The starting design was a 63-residue minibinder against the single-stranded DNA-binding protein of Eubacterium ventriosum, and it met the target with two helices.

Target sequence: MNVVNLAGNPTADPVESTYTYKDKDGNEKNGRRASFVLAVSVSNGRRYEEATFVRCVAFNNNAKIVIDRVKCGKKIIVQGHLKSGSFERDGVKQYTLDLIVDCIEFCEKVTEEKKNTEFVEMSENAQNEFFNLPEPGENDLPMPY

Starting binder: SRRARFRRMNALFQEGVRVRSRIYDALHYGDPDGELPAMRAELAELKARYNEAFREFKAHPND

This is the structural model for those sequences.
């Protein structure tokens, strides 16, 4: 069983990409991908010093929903499943986990722009720590163990 | 003002997160146009500007 449910706030508006692939008959097809980072608080109902950041990726119909309705700072509930990824830089293998979006519940009205889309549910210290993590493929990334 | 410093810091954070997401996408799904070096440079610049904004925000806690 591989099911994850998270309630949290997108840290920025999603990014969209398209990709191409060939089907069995050799026909070129286009797909949609959307990605965003979800900030999940450690405790309920309060702003806290810690947050967990989860990279979320959506495909095709779910990507459309994400691009149309997911907004920075608007709390959502994401149901999905984990998919491992890896890449290699300078002979060092890096492991990642993505949450592949299966379903989203929208907790807040998409109202008059103003609900202050600033990311206020996470402490500025946690935000700073997350942002200063080494980018993927940097030489000094720590091993998981 | 403190609110203005927070907004600047937060805007840089949001843009940086978006650039980092594009980097992750390129590493996992491919970079056919060779954009990865430019995206890494952009993220490095955003990190520098963000860290400056973060220091300014922390230096004026009651302003």
């Amino acid at each position: 069983m591989n099911v994850v449910n998270l309630a949290g706030n997108p840290t920025a508006d999603p990014v969209e990409s398209t990709y191409t692939y060939k089907d069995k008959d050799g026909n070129e097809k286009n797909g949609r991908r959307a990605s965003f980072v979800l900030a999940v608080s450690v405790s309920n109902g309060r702003r806290y010093e810690e947050a967990t950041f989860v990279r979320c990726v959506a495909f095709n119909n779910n990507a459309k929903i994400v691009i149309d309705r997911v907004k920075c700072g608007k709390k959502i509930i994401v149901q999905g499943h984990l998919k491992s990824g890896s890449f290699e830089r300078d002979g060092v293998k890096q492991y990642t986990l993505d949450l592949i979006v299966d379903c989203i519940e929208f907790c807040e009205k998409v109202t008059e722009e103003k609900k202050n889309t600033e990311f206020v549910e996470m402490s500025e210290n946690a935000q700073n720590e997350f942002f200063n993590l080494p980018e993927p493929g940097e030489n000094d990334l720590p091993m998981p163990y | 003002s403190r609110r203005a410093r927070f907004r600047r810091m937060n805007a840089l954070f949001q843009e940086g997160v978006r650039v980092r997401s594009r980097i992750y996408d390129a590493l996992h799904y491919g970079d056919p146009d060779g954009e990865l070096p430019a995206m890494r440079a952009e993220l490095a610049e955003l990190k520098a500007r963000y860290n400056e904004a973060f220091r300014e925000f922390k230096a004026h806690p009651n302003d």

Helix 1 lay across the target's strands and neighbouring loops, with the binder's Phe13 set against a target helix carrying Phe130 and Phe131. Helix 2 followed that same target helix and the loop after it. All structures here were predicted, and each effect reflects a computed assessment of the interface rather than a measurement.

## Step 1: I23R

The binder's Ile23, in helix 1, only grazed the target's Glu135 and Pro136. With I23R, predicted binding came out weaker than for the starting design. Arginine formed a salt bridge with target Glu135 but sat near target Arg89, and the binder's Arg40 and Lys47 lost hydrogen bonds to the target backbone. Repulsion and those losses probably outweighed the gain.

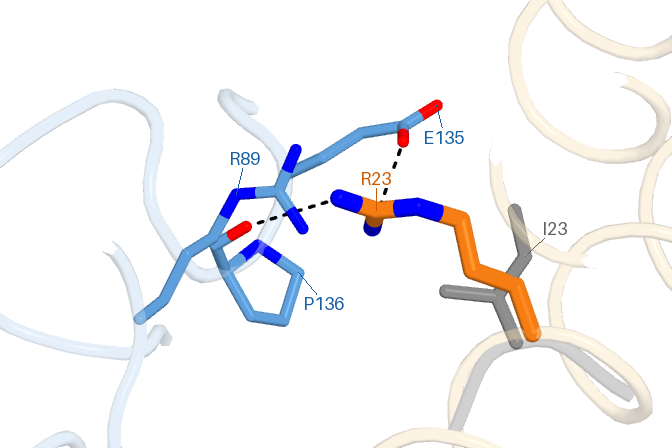
I23R, with the old side chain in gray, the new one in orange, and target Arg89, Glu135 and Pro136 in blue. The close-ups each come from a single predicted structure, whose polar contacts are dashed; the text follows the consensus of the predictions, so the two can differ.

## Step 2: Q14M

Gln14 in helix 1 rested against the target's Ala12 and Cys72. Predicted affinity worsened sharply with Q14M. Methionine kept both neighbours, so the local contacts did not explain the drop, although the binder's Arg20 lost its hydrogen bonds to the backbone of target Phe130 and Phe131.

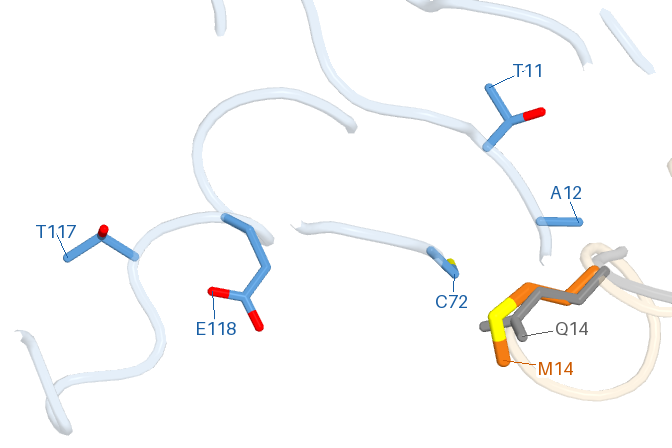
Q14M beside target Thr11, Ala12 and Cys72.

## Step 3: F13E+R18Y+K58Y

The binder's Phe13 nestled among target Thr11, Met122, Gln127, Phe130 and Phe131. Its Arg18 hydrogen-bonded to the target backbone at Asp13 and Pro14, and its Lys58 paired with target Glu124. The combination was predicted to destabilize the complex severely. No reliable pose emerged. Burying a carboxylate among aromatic rings was a plausible cause, but was not tested alone.

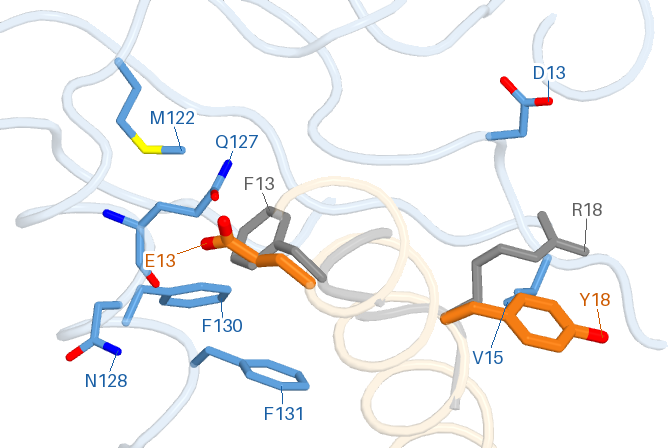
F13E+R18Y laid onto the earlier pose, with target Asp13, Val15, Phe130 and Phe131.

## Step 4: R20D+H28D+R40G

All three binder residues made hydrogen bonds: Arg20 to the backbone of target Phe130 and Phe131, His28 to target Thr96 and Asp98, and Arg40 to the backbone of target Pro136. With these substitutions, modelled binding came out far weaker than for the running best. The binder could not be placed with confidence, perhaps because it had become much more acidic near the target's Asp98 and Glu135.

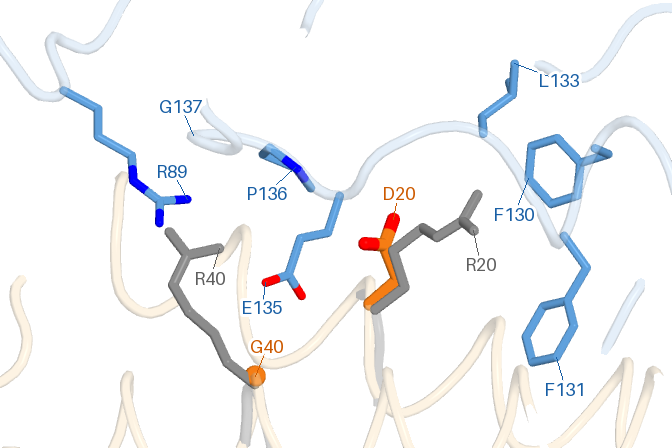
R20D+R40G laid onto the earlier pose, with target Phe130, Phe131, Glu135 and Pro136.

## Step 5: F13L

This step changed only the binder's Phe13, in its pocket beside target Met122, Phe130 and Phe131. Computed affinity fell steeply, and the pose became uncertain. Leucine is hydrophobic too, so the pocket apparently needed the size and flat shape of the ring.

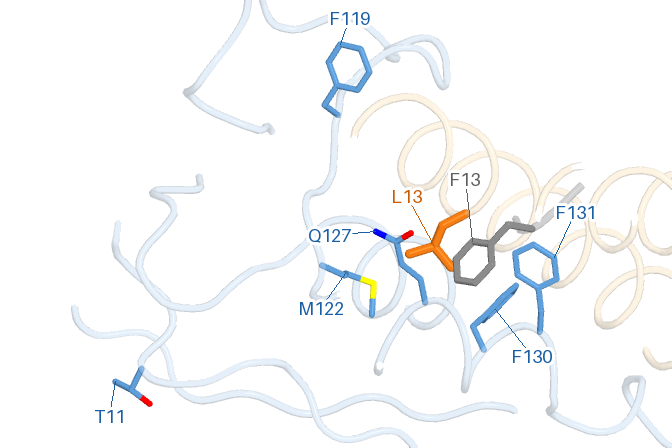
F13L among target Thr11, Met122, Phe130 and Phe131.

## Step 6: S21F+Y24M+E35R

In helix 1, Ser21 touched target Val15 and Tyr24 lay against target Arg55 and Pro136, while Glu35 in helix 2 had no steady partner. The predicted outcome was a greatly destabilized complex. There was no trustworthy pose to inspect. Phenylalanine may have been too bulky against the target's strands, though the other substitutions could have contributed.

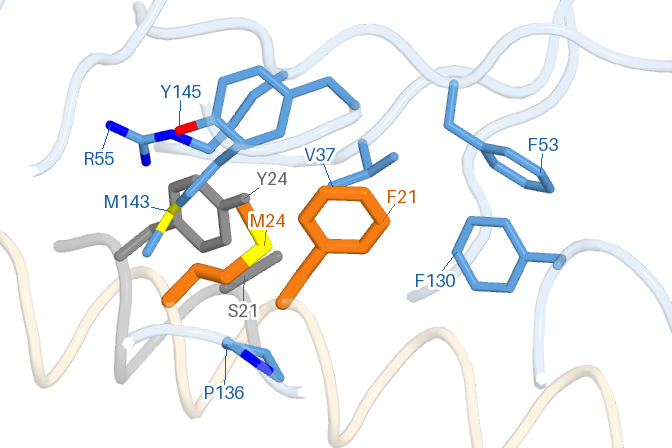
S21F+Y24M near target Val37, Arg55, Phe130 and Pro136.

## Step 7: L12A+F13Y+L46I

The binder's Leu12 and Leu46 just brushed target Phe131, against which its Phe13 was packed. With all three replaced, binding was predicted to be far weaker than for the running best. The binder's placement was again unresolved. The pocket may not have accepted tyrosine's hydroxyl, or the leucines may have supported the binder's own fold.

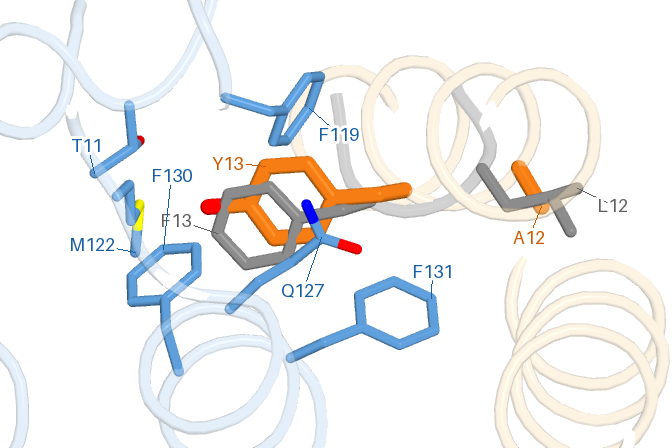
L12A+F13Y near target Met122, Gln127, Phe130 and Phe131.

## Step 8: S21L

The binder's small Ser21 faced the target's strands but reached only Val15 there. Predicted affinity improved, and S21L was carried forward. Leucine kept that contact and also reached target Ser35, Phe36, Val37 and Arg55, probably filling space that serine had left empty. Nearby, the binder's Asp25 traded a hydrogen bond to target Ser35 for one to Ser17 and gained a salt bridge with target Arg33.

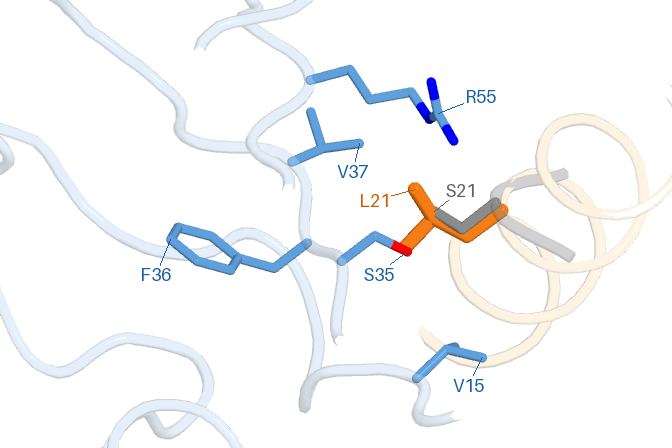
S21L against target Val15, Ser35, Phe36, Val37 and Arg55.

## Step 9: L27E

Leu27, late in helix 1, leaned on target Phe87. L27E left the computed stability of the complex about unchanged and was not kept at this step. Glutamate still touched that ring and added a salt bridge with target Arg89. The binder's His28, however, lost its hydrogen bond to target Thr96 and its Arg20 lost backbone bonds, which may have cancelled the benefit.

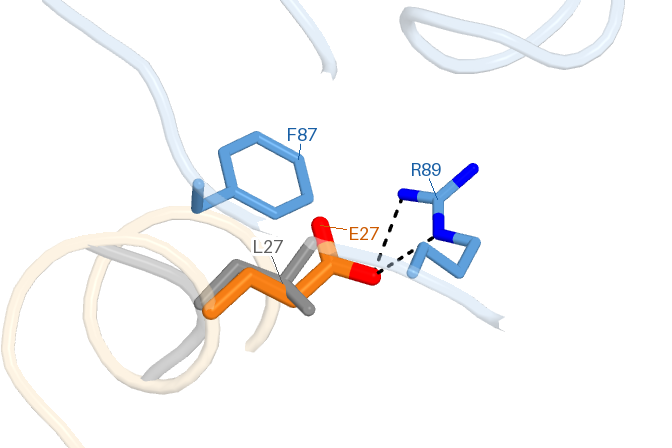
L27E beside target Phe87 and Arg89.

## Step 10: Q14T+R22M

The binder's Gln14 sat against target Ala12 and Cys72, and its Arg22 against target Val15. With Q14T+R22M, predicted binding came out far weaker than for the running best. No dependable pose remained to explain it. Threonine's branched side chain is a poor helix former, but the pair did not isolate that effect.

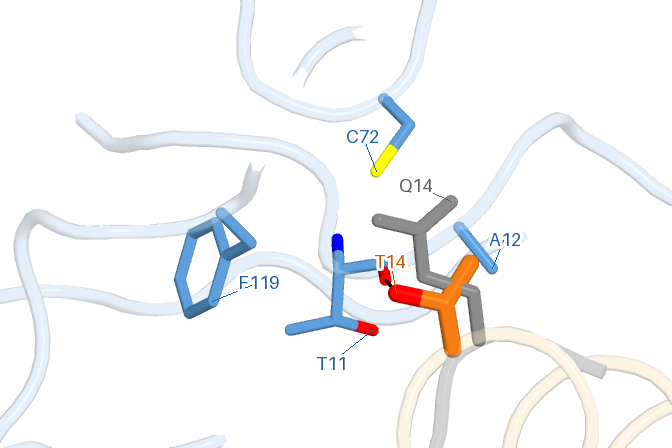
Q14T near target Thr11, Ala12 and Cys72.

## Step 11: R20I+L21M+K58Y

The binder's Arg20 bonded to the target's backbone and Glu135, its Leu21 covered the strands around target Val37, and its Lys58 paired with target Glu124. Modelled affinity worsened greatly. Methionine kept leucine's partners, tyrosine replaced the salt bridge to target Glu124 with a hydrogen bond and packing, and isoleucine touched only target Phe130. Giving up charged contacts for little extra packing was a likely cost.

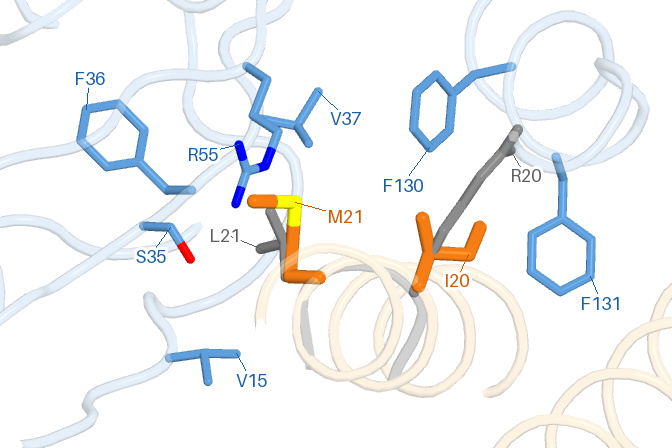
R20I+L21M with target Val15, Val37, Arg55 and Phe130.

## Step 12: F13W+R40M+Y50F

The binder's Phe13 occupied its aromatic pocket, its Arg40 sat near the like-charged target Arg89, and its Tyr50 hydrogen-bonded to the backbone of target Asn128. Together the substitutions were predicted to destabilize the complex. Tryptophan stayed in the pocket but exchanged target Thr11 for Met122, and phenylalanine lacked the hydroxyl for the backbone bond. Relieving the repulsion with methionine apparently did not compensate.

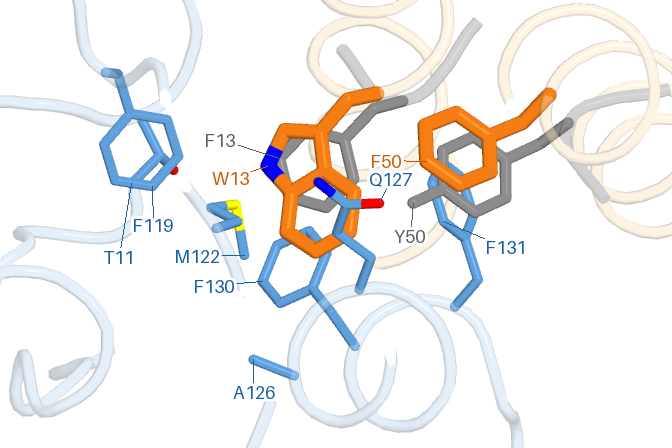
F13W+Y50F among target Met122, Gln127, Phe130 and Phe131.

## Step 13: L27E+H28Q

The binder's Leu27 and His28 both touched target Phe87, and the histidine also hydrogen-bonded to target Thr96. With L27E+H28Q, computed binding came out stronger than for the running best, and both joined S21L. Glutamate again paired with target Arg89, while glutamine held the bond to target Thr96 that histidine had lost in step 9. Since L27E alone was neutral, the gain probably came from H28Q or from the two cooperating.

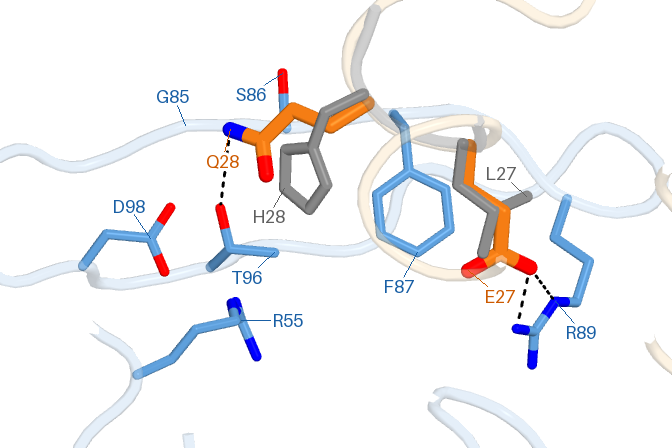
L27E+H28Q beside target Phe87, Arg89, Thr96 and Asp98.

## Step 14: N10T+R20W+Y24M

In helix 1, Asn10 skimmed target Gln127, Arg20 bonded to target Glu135 and the backbone of Phe130 and Phe131, and Tyr24 rested on target Arg55. The trio was predicted to stabilize the complex and was carried forward. Threonine hydrogen-bonded to target Gln127, tryptophan spanned target Val37, Arg55 and Phe130, and methionine touched target Arg55 and Pro136. A broad ring bridging the target's strands and helix may have repaid the loss of arginine's bonds, although no substitution could be credited alone.

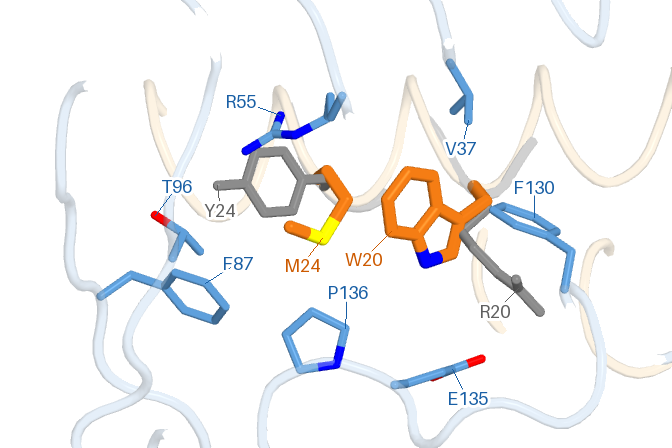
R20W+Y24M with target Val37, Arg55, Phe130 and Pro136.

## Step 15: Q14M+K47Y

The binder's Gln14 still met target Ala12 and Cys72, while Lys47 in helix 2 lay on target Phe131 and paired with target Glu135. Predicted affinity worsened. Methionine again kept glutamine's neighbours, and tyrosine swapped the salt bridge for a hydrogen bond to target Asn132. That swap may have hurt, but Q14M had already been harmful by itself.

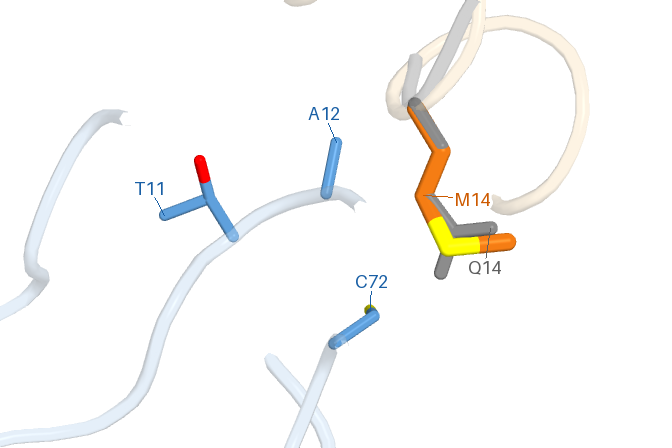
Q14M next to target Thr11, Ala12 and Cys72.

## Step 16: R18V+Y50I

The binder's Arg18 touched target Val15, and its Tyr50 now hydrogen-bonded to target Gln127 and the backbone of target Glu124 and Asn128. With R18V+Y50I, modelled binding came out weaker than for the running best. Valine preserved arginine's contact, but isoleucine met only target Phe131. Losing tyrosine's hold on the target helix seemed the likelier cause.

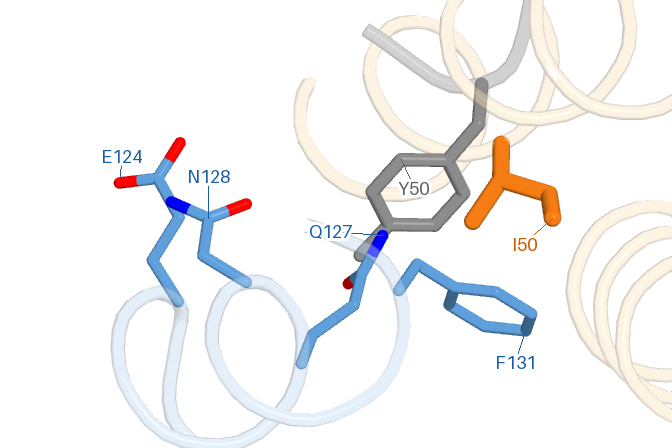
Y50I beside target Glu124, Gln127, Asn128 and Phe131.

## Step 17: M9V+V17A+L43I

The binder's Met9 lay against target Glu124, its Val17 sat among target Ala12, Val37 and Phe130, and its Leu43 grazed target Glu135. The predicted outcome was a strongly destabilized complex. Valine at position 9 only brushed target Gln127, alanine retained just target Phe130, and isoleucine changed little. Shortening the helix 1 side chains probably left gaps in the interface.

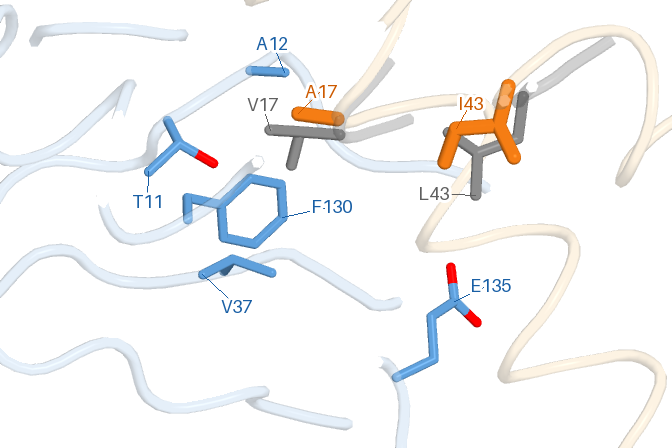
V17A+L43I with target Ala12, Val37, Phe130 and Glu135.

## The final design and what the target wanted

The overall best came from step 14 and carried N10T+R20W+S21L+Y24M+L27E+H28Q. It was predicted to bind far better than the start, with a confidently modelled interface.

Final binder: SRRARFRRMTALFQEGVRVWLRIMDAEQYGDPDGELPAMRAELAELKARYNEAFREFKAHPND

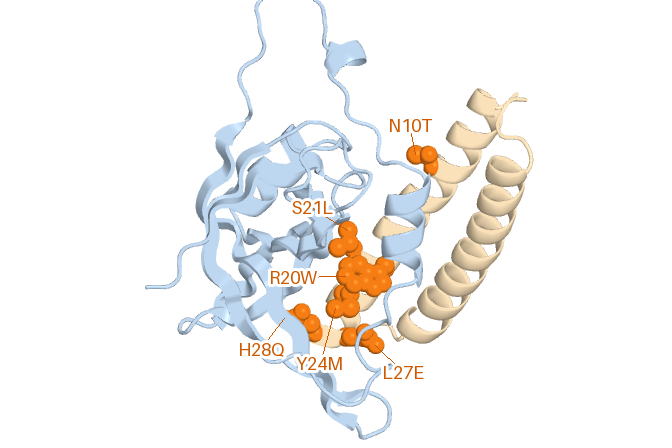
The final complex, with the target in pale blue, the binder in pale orange and the side chains that differ from the start as orange spheres.

The predictions favored a hydrophobic stripe along helix 1, made of Phe13, Val17, Trp20, Leu21 and Met24, covering the target from Phe130 and Phe131 across to Val15, Val37 and Arg55. Single substitutions gave the clearest support to phenylalanine at binder position 13 and leucine at 21.

Around that stripe, they favored matched polar groups: the binder's Thr10 toward target Gln127, its Glu27 and Gln28 together toward target Arg89 and Asp98, and its Tyr50 bonded to the target helix. The best design also kept its Lys47 and Lys58 opposite target Glu135 and Glu124, and its Gln14, which mattered more than the contacts suggested.

The predictions argued against shrinking the buried side chains, replacing the binder's Phe13 or Tyr50, putting aspartates at positions 20 and 28, and adding positive charge near target Arg89, though several of these warnings rested on combined substitutions. A new salt bridge alone was not enough to improve predicted binding when neighbouring hydrogen bonds were lost along with it.